# A minibinder for an AraC effector-binding domain, variant by variant

The surface this minibinder covers combines a helix face, neighboring strands and an arginine-bearing loop. It belongs to an AraC effector-binding domain-containing protein from Microbacterium. All structures and effects on binding here are computed, not measured.

Target sequence: MSALEISEKPLPYVRLATLTEKVDTQPEVAAVVGPLFDRVADALLASGATPGLPIAEYDMDRHGVRITVGFTYDGPAIDGLVIVELPAVESAFTATHHGSMATIDDSWGAVNAAITERGAAAVGPCREVYLQSESEDQADWITELQQPVSAS

Starting binder, 87 residues: MDEELIKEIAEEFLRIVEEHLGSSKKKREAVEKLMDKVLKKGFSKEEVLEYLDYAFDRLWDEIDPNLYQALFLLRGIAQEIVAKYYQ

Folding the sequences together gives this model.
């Protein structure tokens, strides 16, 4: 069993073409994210653009989670999609999750434990960057977890 | 509503998050044990969901924001257990 490596690094500014949904529960997240990415990809392709790097942003509150998914995109506005700019941040805790999304909460737990151990504070939505996400069984998926943090 | 029970549920969920932050399996097992005890008290579905709502609301106001993601997961697990129990 390999230990998950957690890094602290800045995150760059990112511009995305996106759609957003709000869900009440964590299991609903898995059912929503894939179809939402498909809708964004279809709209990009219909406009003549090639989808870039897929990114999801999760903004949690006491009532649920707002899920924004999209692809990196530097072109003009596209009907039916929302252009979202994720700001550069000076520091985020990150980790690379290998394999199925079914175990990704263990990796997030490790990230959040590291933030707490450092005495840092999570600020704002977390992000997942899907570096490789082709197989249906998800065995070869590679996902970068990113949690912006305040001051250290 | 029994305020002491709300407090007990909230305190137990906090303990679960803090002790098992790195393990979704252990978090689920612990929530299952807690919910088994709560469900055996004979409440209606609506009453149990209301107890959960109050307990999570209480936690959300007091918990370290670093733990919000784990708390959201626990809420989902608890709601799933309730749905299955009363179907």
């Amino acid at each position: 069993m390999s230990a998950l490596e957690i890094s602290e690094k800045p995150l760059p500014y990112v511009r995305l073409a996106t759609l957003t949904e709000k869900v009440d529960t964590q299991p609903e997240v898995a059912a929503v994210v894939g179809p939402l990415f498909d809708r964004v990809a279809d709209a990009l392709l219909a406009s003549g653009a090639t989808p870039g790097l897929p990114i999801a942003e999760y903004d949690m509150d006491r009532h649920g989670v707002r899920i924004t998914v999209g692809f990196t995109y530097d072109g003009p506005a596209i009907d039916g999609l929302v252009i979202v700019e994720l700001p550069a941040v000076e520091s985020a805790f990150t980790a690379t999750h290998h394999g199925s999304m079914a175990t990704i909460d263990d990796s997030w737990g490790a990230v959040n434990a590291a933030i707490t151990e450092r005495g840092a504070a999570a600020v704002g939505p977390c992000r997942e960057v899907y570096l490789q996400s082709e197989s249906e069984d998800q065995a070869d998926w590679i996902t970068e977890l990113q949690q912006p943090v305040s001051a250290s | 509503m029994d305020e002491e029970l709300i407090k007990e549920i909230a305190e137990e969920f906090l303990r679960i998050v803090e002790e098992h932050l790195g393990s979704s399996k252990k978090k689920r097992e612990a929530v299952e044990k807690l919910m088994d005890k709560v469900l055996k008290k004979g409440f209606s579905k609506e009453e149990v969901l209301e107890y959960l709502d109050y307990a999570f609301d209480r936690l959300w106001d007091e918990i370290d924001p670093n733990l919000y993601q784990a708390l959201f997961l626990l809420r989902g697990i608890a709601q799933e257990i309730v749905a299955k129990y009363y179907q």

Each variant is made from the best binder so far, called the parent, and compared with it.

## 1. W60D+N66I+F72T

Is this variant predicted to bind better than the parent, worse, or the same?

Far worse, so the parent stays. In the parent, binder Trp60 rests against target Met60, Asp61 and Arg62, binder Asn66 hydrogen-bonds around target Thr116, and binder Phe72 covers target Asp24 to Gln26, Gly64 and Val65. The variant cannot be placed reliably on the target, and no single edit can be blamed.

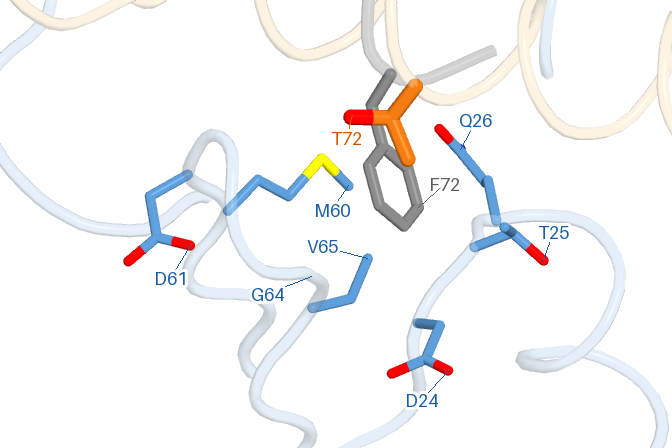
F72T, with the old side chain gray, the new one orange, and target residues including Gln26 and Val65 blue. Throughout, dashed lines are the polar contacts of just the one model drawn; the text counts only contacts that most of the models share.

## 2. W60K

Which way, if any, does predicted binding move with W60K?

Sharply downward, and the edit is dropped. No dependable binding arrangement emerges. A flexible, charged lysine probably cannot replace the broad ring that tryptophan lays against target Met60, Asp61 and Arg62.

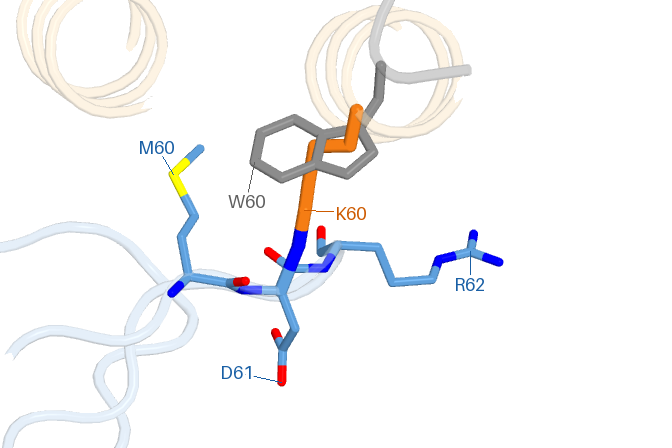
W60K beside target Met60, Asp61 and Arg62.

## 3. L73S

Does L73S leave predicted binding unchanged?

Yes, roughly, so the parent stays. Binder Leu73, in helix 4, touches target Gln26 and Asp105. Serine gives up that packing for a hydrogen bond to Asp105, plausibly an even trade on this polar patch.

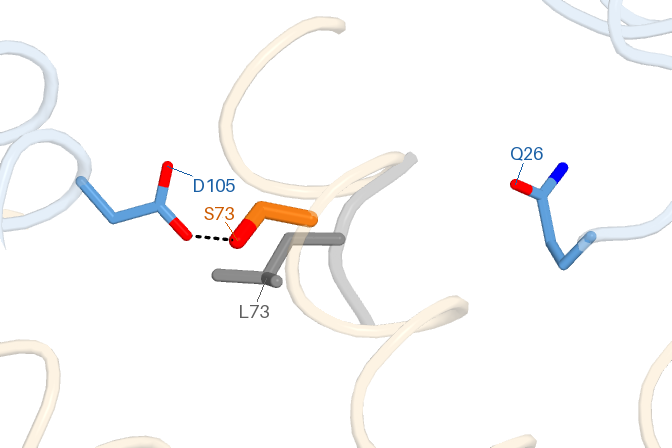
L73S beside target Gln26 and Asp105.

## 4. D61W

In which direction does D61W push modelled binding?

Downward, so aspartate is retained. Binder Asp61, in helix 3, forms a salt bridge with target Arg62. Tryptophan only leans against that arginine, suggesting that charge pairing is worth more here than bulk.

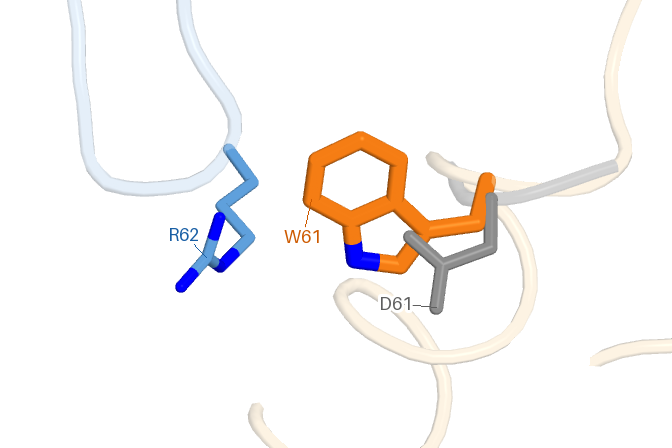
D61W beside target Arg62.

## 5. L73Q

What is the impact of L73Q on predicted binding strength?

It is essentially unaffected, and leucine stays. Glutamine loses the contact with target Gln26 but lies against target Asp105 and hydrogen-bonds to it. This position appears not to need a hydrophobic side chain.

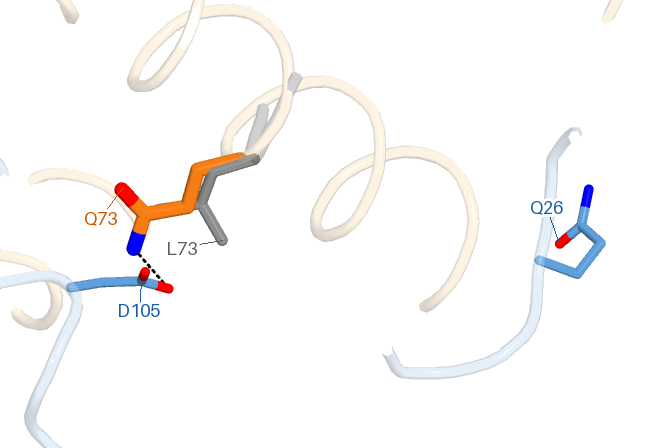
L73Q beside target Gln26 and Asp105.

## 6. N66M

Is N66M better, worse or the same for computed binding?

Far worse, and it is set aside. Binder Asn66, in helix 4, hydrogen-bonds to target Thr116 and the backbone of target Ala120 and Ala122. Methionine lacks the amide for such bonds, which may explain why the variant has no reliable placement.

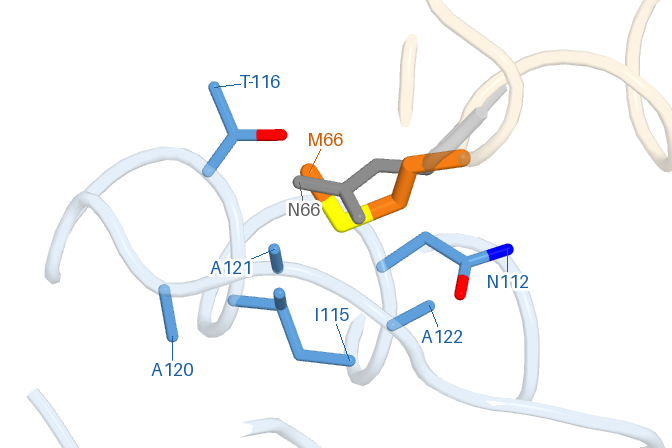
N66M near target Thr116, Ala120 and Ala122.

## 7. G22V

What direction does any change in predicted binding take with G22V?

Upward, and this variant becomes the parent. Binder Gly22, in a loop, grazes target Asp106 and Gly109. Valine also brushes target Ala110 and Ala113, while binder Leu21 loses its packing against Gly109. A little more nonpolar cover may suit these alanines, though such light contacts explain the gain only weakly.

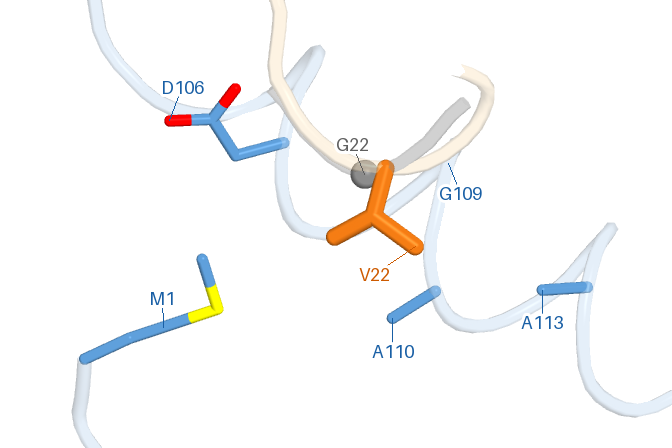
G22V near target Asp106, Gly109, Ala110 and Ala113.

## 8. Q69I

Does modelled binding stay the same with Q69I?

No, it falls steeply, and glutamine is kept. Binder Gln69, in helix 4, sits against target Met60 and Trp108 and hydrogen-bonds to target Asn112. Isoleucine keeps the packing and reaches target Cys126, but loses the bond, a likely cause of the drop. Binder His20 also replaces Leu21 against target Ala113.

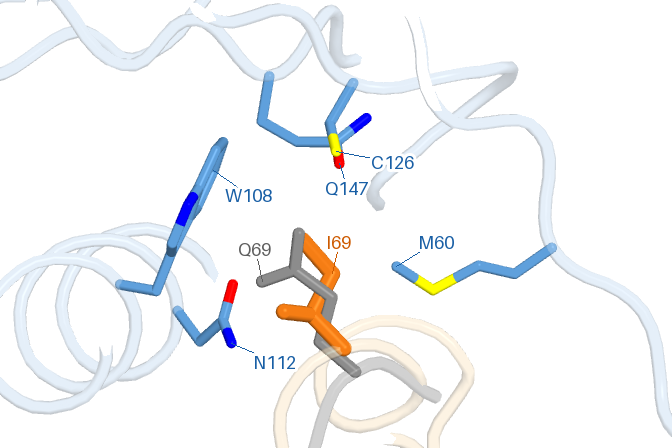
Q69I among target Met60, Trp108, Asn112 and Cys126.

## 9. D57F+Q69D+R75I

Where does D57F+Q69D+R75I push predicted binding?

Far downward, leaving the parent in place. The edits remove the charge that pairs binder Asp57 with target Arg62, shorten binder Gln69 to an acid, and replace binder Arg75, which skims target Asp24 and Arg62. The modelled complex is too uncertain to show new contacts, and the edits' effects cannot be separated.

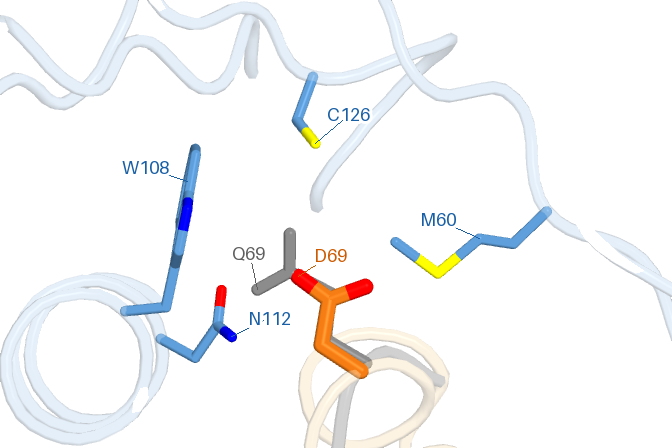
Q69D among target Met60, Trp108 and Asn112.

## 10. D57L+F72V+R75L

How does D57L+F72V+R75L affect expected binding strength?

It decreases, and none of the edits is kept. Binder Leu57 touches target Arg62 without the former salt bridge. Binder Val72 retains target Met60 but loses Thr25, Gln26, Gly64 and Val65, while binder Leu75 meets Thr25. Lost charge pairing and reduced coverage could both contribute.

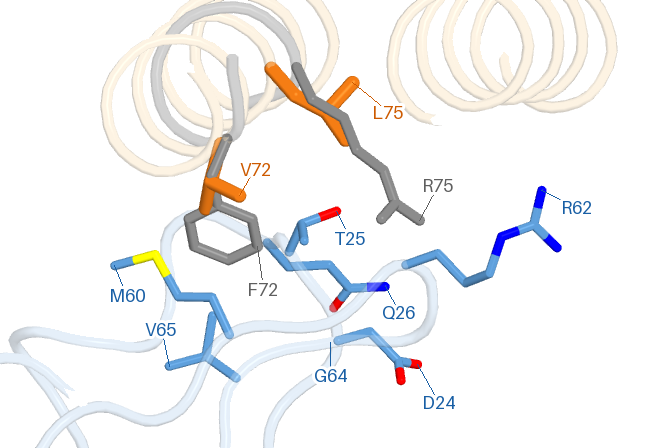
F72V+R75L near target Thr25, Gln26, Met60 and Val65.

## 11. W60E

Is W60E expected to bind better than the parent, worse, or equally well?

Far worse, so tryptophan stays. Glutamate gains a salt bridge to target Arg62 and a hydrogen bond to its backbone, but abandons target Met60 and Asp61. Even favorable charge pairing seems a poor substitute for the ring's broad contact.

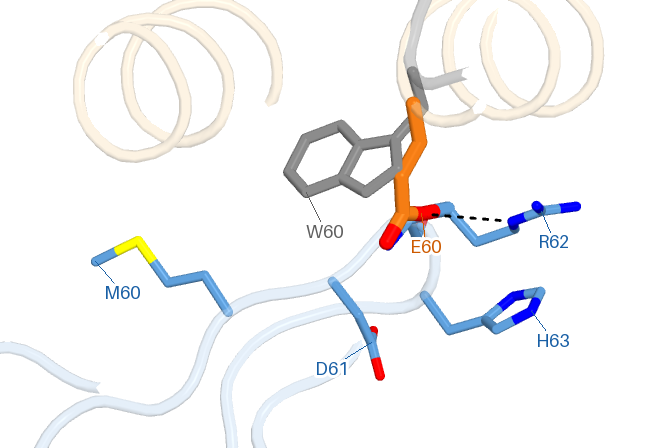
W60E beside target Met60, Asp61, Arg62 and His63.

## 12. F56Y

Which way, if at all, does F56Y shift computed binding?

Upward, and it joins G22V in the parent. Binder Phe56, in helix 3, hardly reaches target Arg62, whereas tyrosine settles against it. The added hydroxyl may suit this polar loop. Elsewhere, binder Val22 now packs against target Ala110, and binder Glu80 against target Pro27.

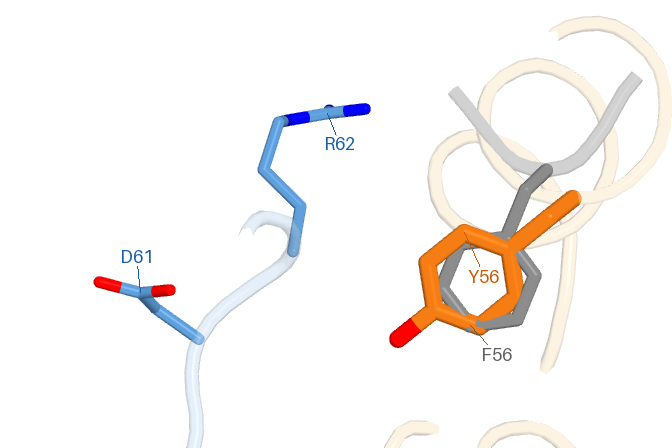
F56Y beside target Asp61 and Arg62.

## 13. S24T

Is predicted binding unchanged by S24T?

Yes, more or less, so the parent stands. Binder Ser24, in helix 2, hydrogen-bonds to target Asp106 through its backbone and side chain. Threonine keeps the hydroxyl and the same bonding, although binder Leu21 and Val22 lose packing against target Ala113 and Ala110, respectively.

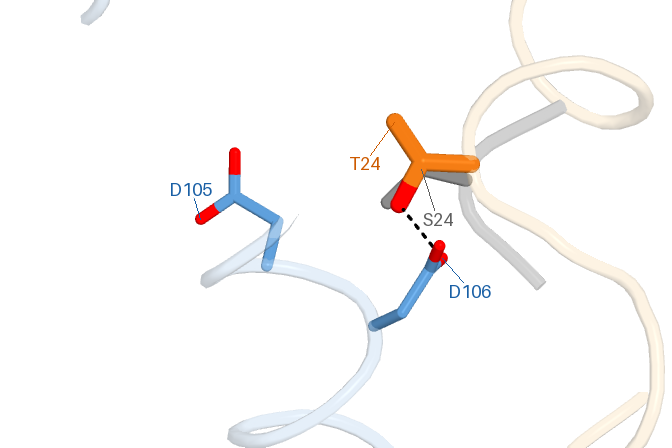
S24T beside target Asp105 and Asp106.

## 14. S24N+F72I+L73R

In which direction does S24N+F72I+L73R move modelled binding?

Steeply downward, and the variant is discarded. Binder Asn24 still bonds to target Asp106, and binder Arg73 gains a salt bridge to target Asp105. However, binder Ile72 holds only target Met60 and Val65, and binder Trp60 loses target Met60. Reduced aromatic packing is a plausible cause, though not an isolated one.

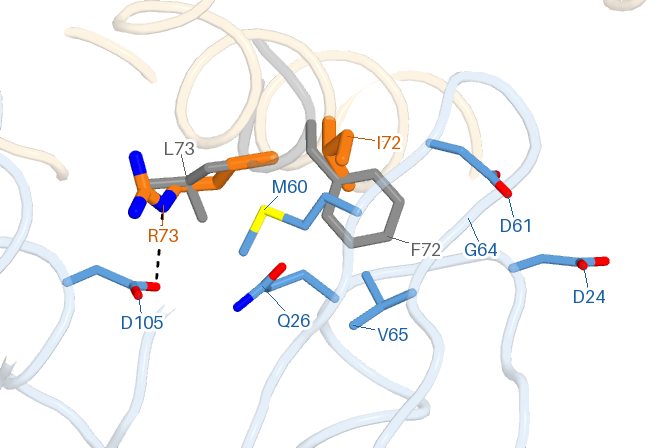
F72I+L73R near target Gln26, Met60, Val65 and Asp105.

## 15. S24T+V31L+Y68R

What does S24T+V31L+Y68R do to predicted binding strength?

It increases it, and all three edits enter the parent. Binder Thr24 keeps the bonds to target Asp106. Before and after, binder position 31 in helix 2 has no lasting target contact, and position 68 in helix 4 only grazes target Met60. Binder Leu21 gains packing against target Gly109, and binder Asn66 against target Ile115. The edited residues' contacts do not explain the gain. Since S24T alone is neutral, an indirect effect involving one or both other edits seems likely.

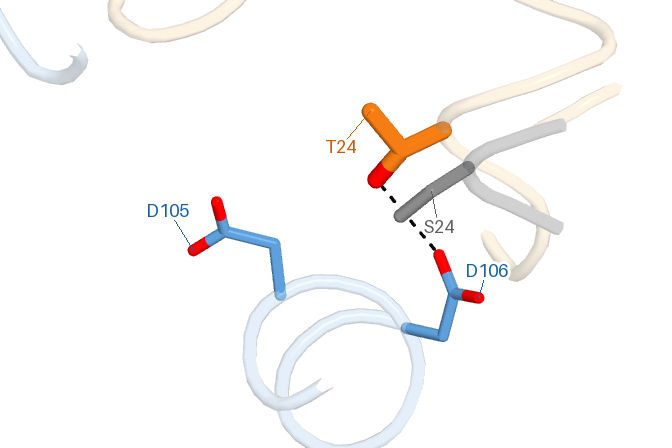
S24T near target Asp105 and Asp106.

## 16. W60R

Is W60R better, worse or the same for predicted binding?

Worse, so the parent is retained. Arginine still lies against target Asp61 and Arg62, but trades packing against target Met60 for a hydrogen bond to its backbone. It seems to replace only part of what tryptophan supplies.

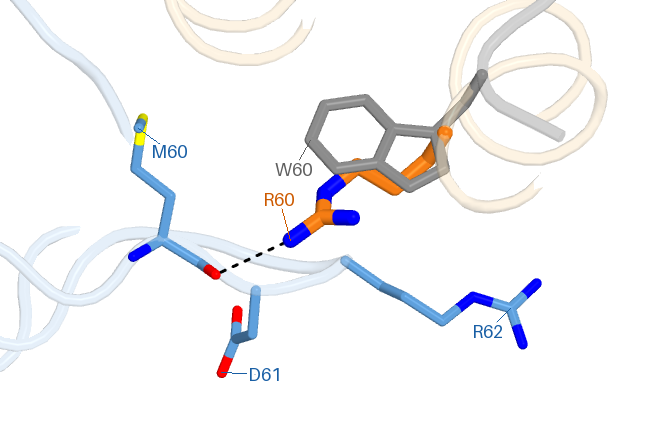
W60R beside target Met60, Asp61 and Arg62.

## What does this target want from a binder?

The best design carries G22V+S24T+V31L+F56Y+Y68R. It is predicted to bind far better than the start, with a confidently modelled interface.

Final sequence: MDEELIKEIAEEFLRIVEEHLVSTKKKREALEKLMDKVLKKGFSKEEVLEYLDYAYDRLWDEIDPNLRQALFLLRGIAQEIVAKYYQ

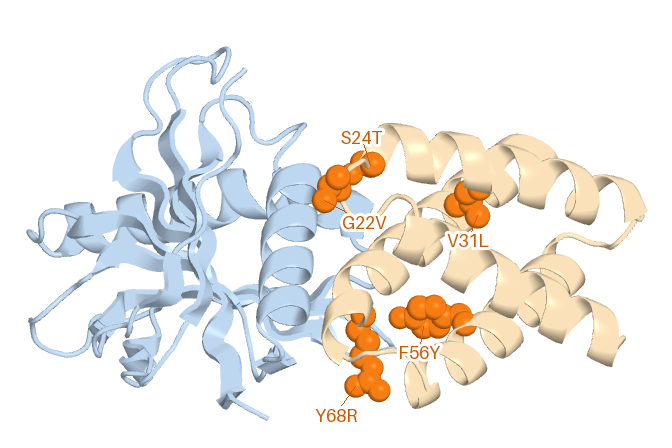
The final complex, with the target pale blue, the binder pale orange and side chains that differ from the start as orange spheres.

The predictions favor surrounding target Arg62 with aromatic and acidic side chains from binder helix 3. Binder Trp60 supplies broad packing, Tyr56 adds packing and a hydrogen bond to the arginine's backbone, and Asp57 and Asp61 form salt bridges. On binder helix 4, they favor hydrogen-bonding amides at Asn66 and Gln69, and probably a large ring at Phe72. The evidence for binder Asp57 and Phe72 comes only from combined edits.

Along the target helix, the models prefer valine to glycine at binder position 22, accept serine or threonine at 24, and tolerate leucine, serine or glutamine at 73. They disfavor charged replacements for binder Trp60, and hydrophobic replacements that sacrifice the polar bonds of binder Asp61, Asn66 or Gln69.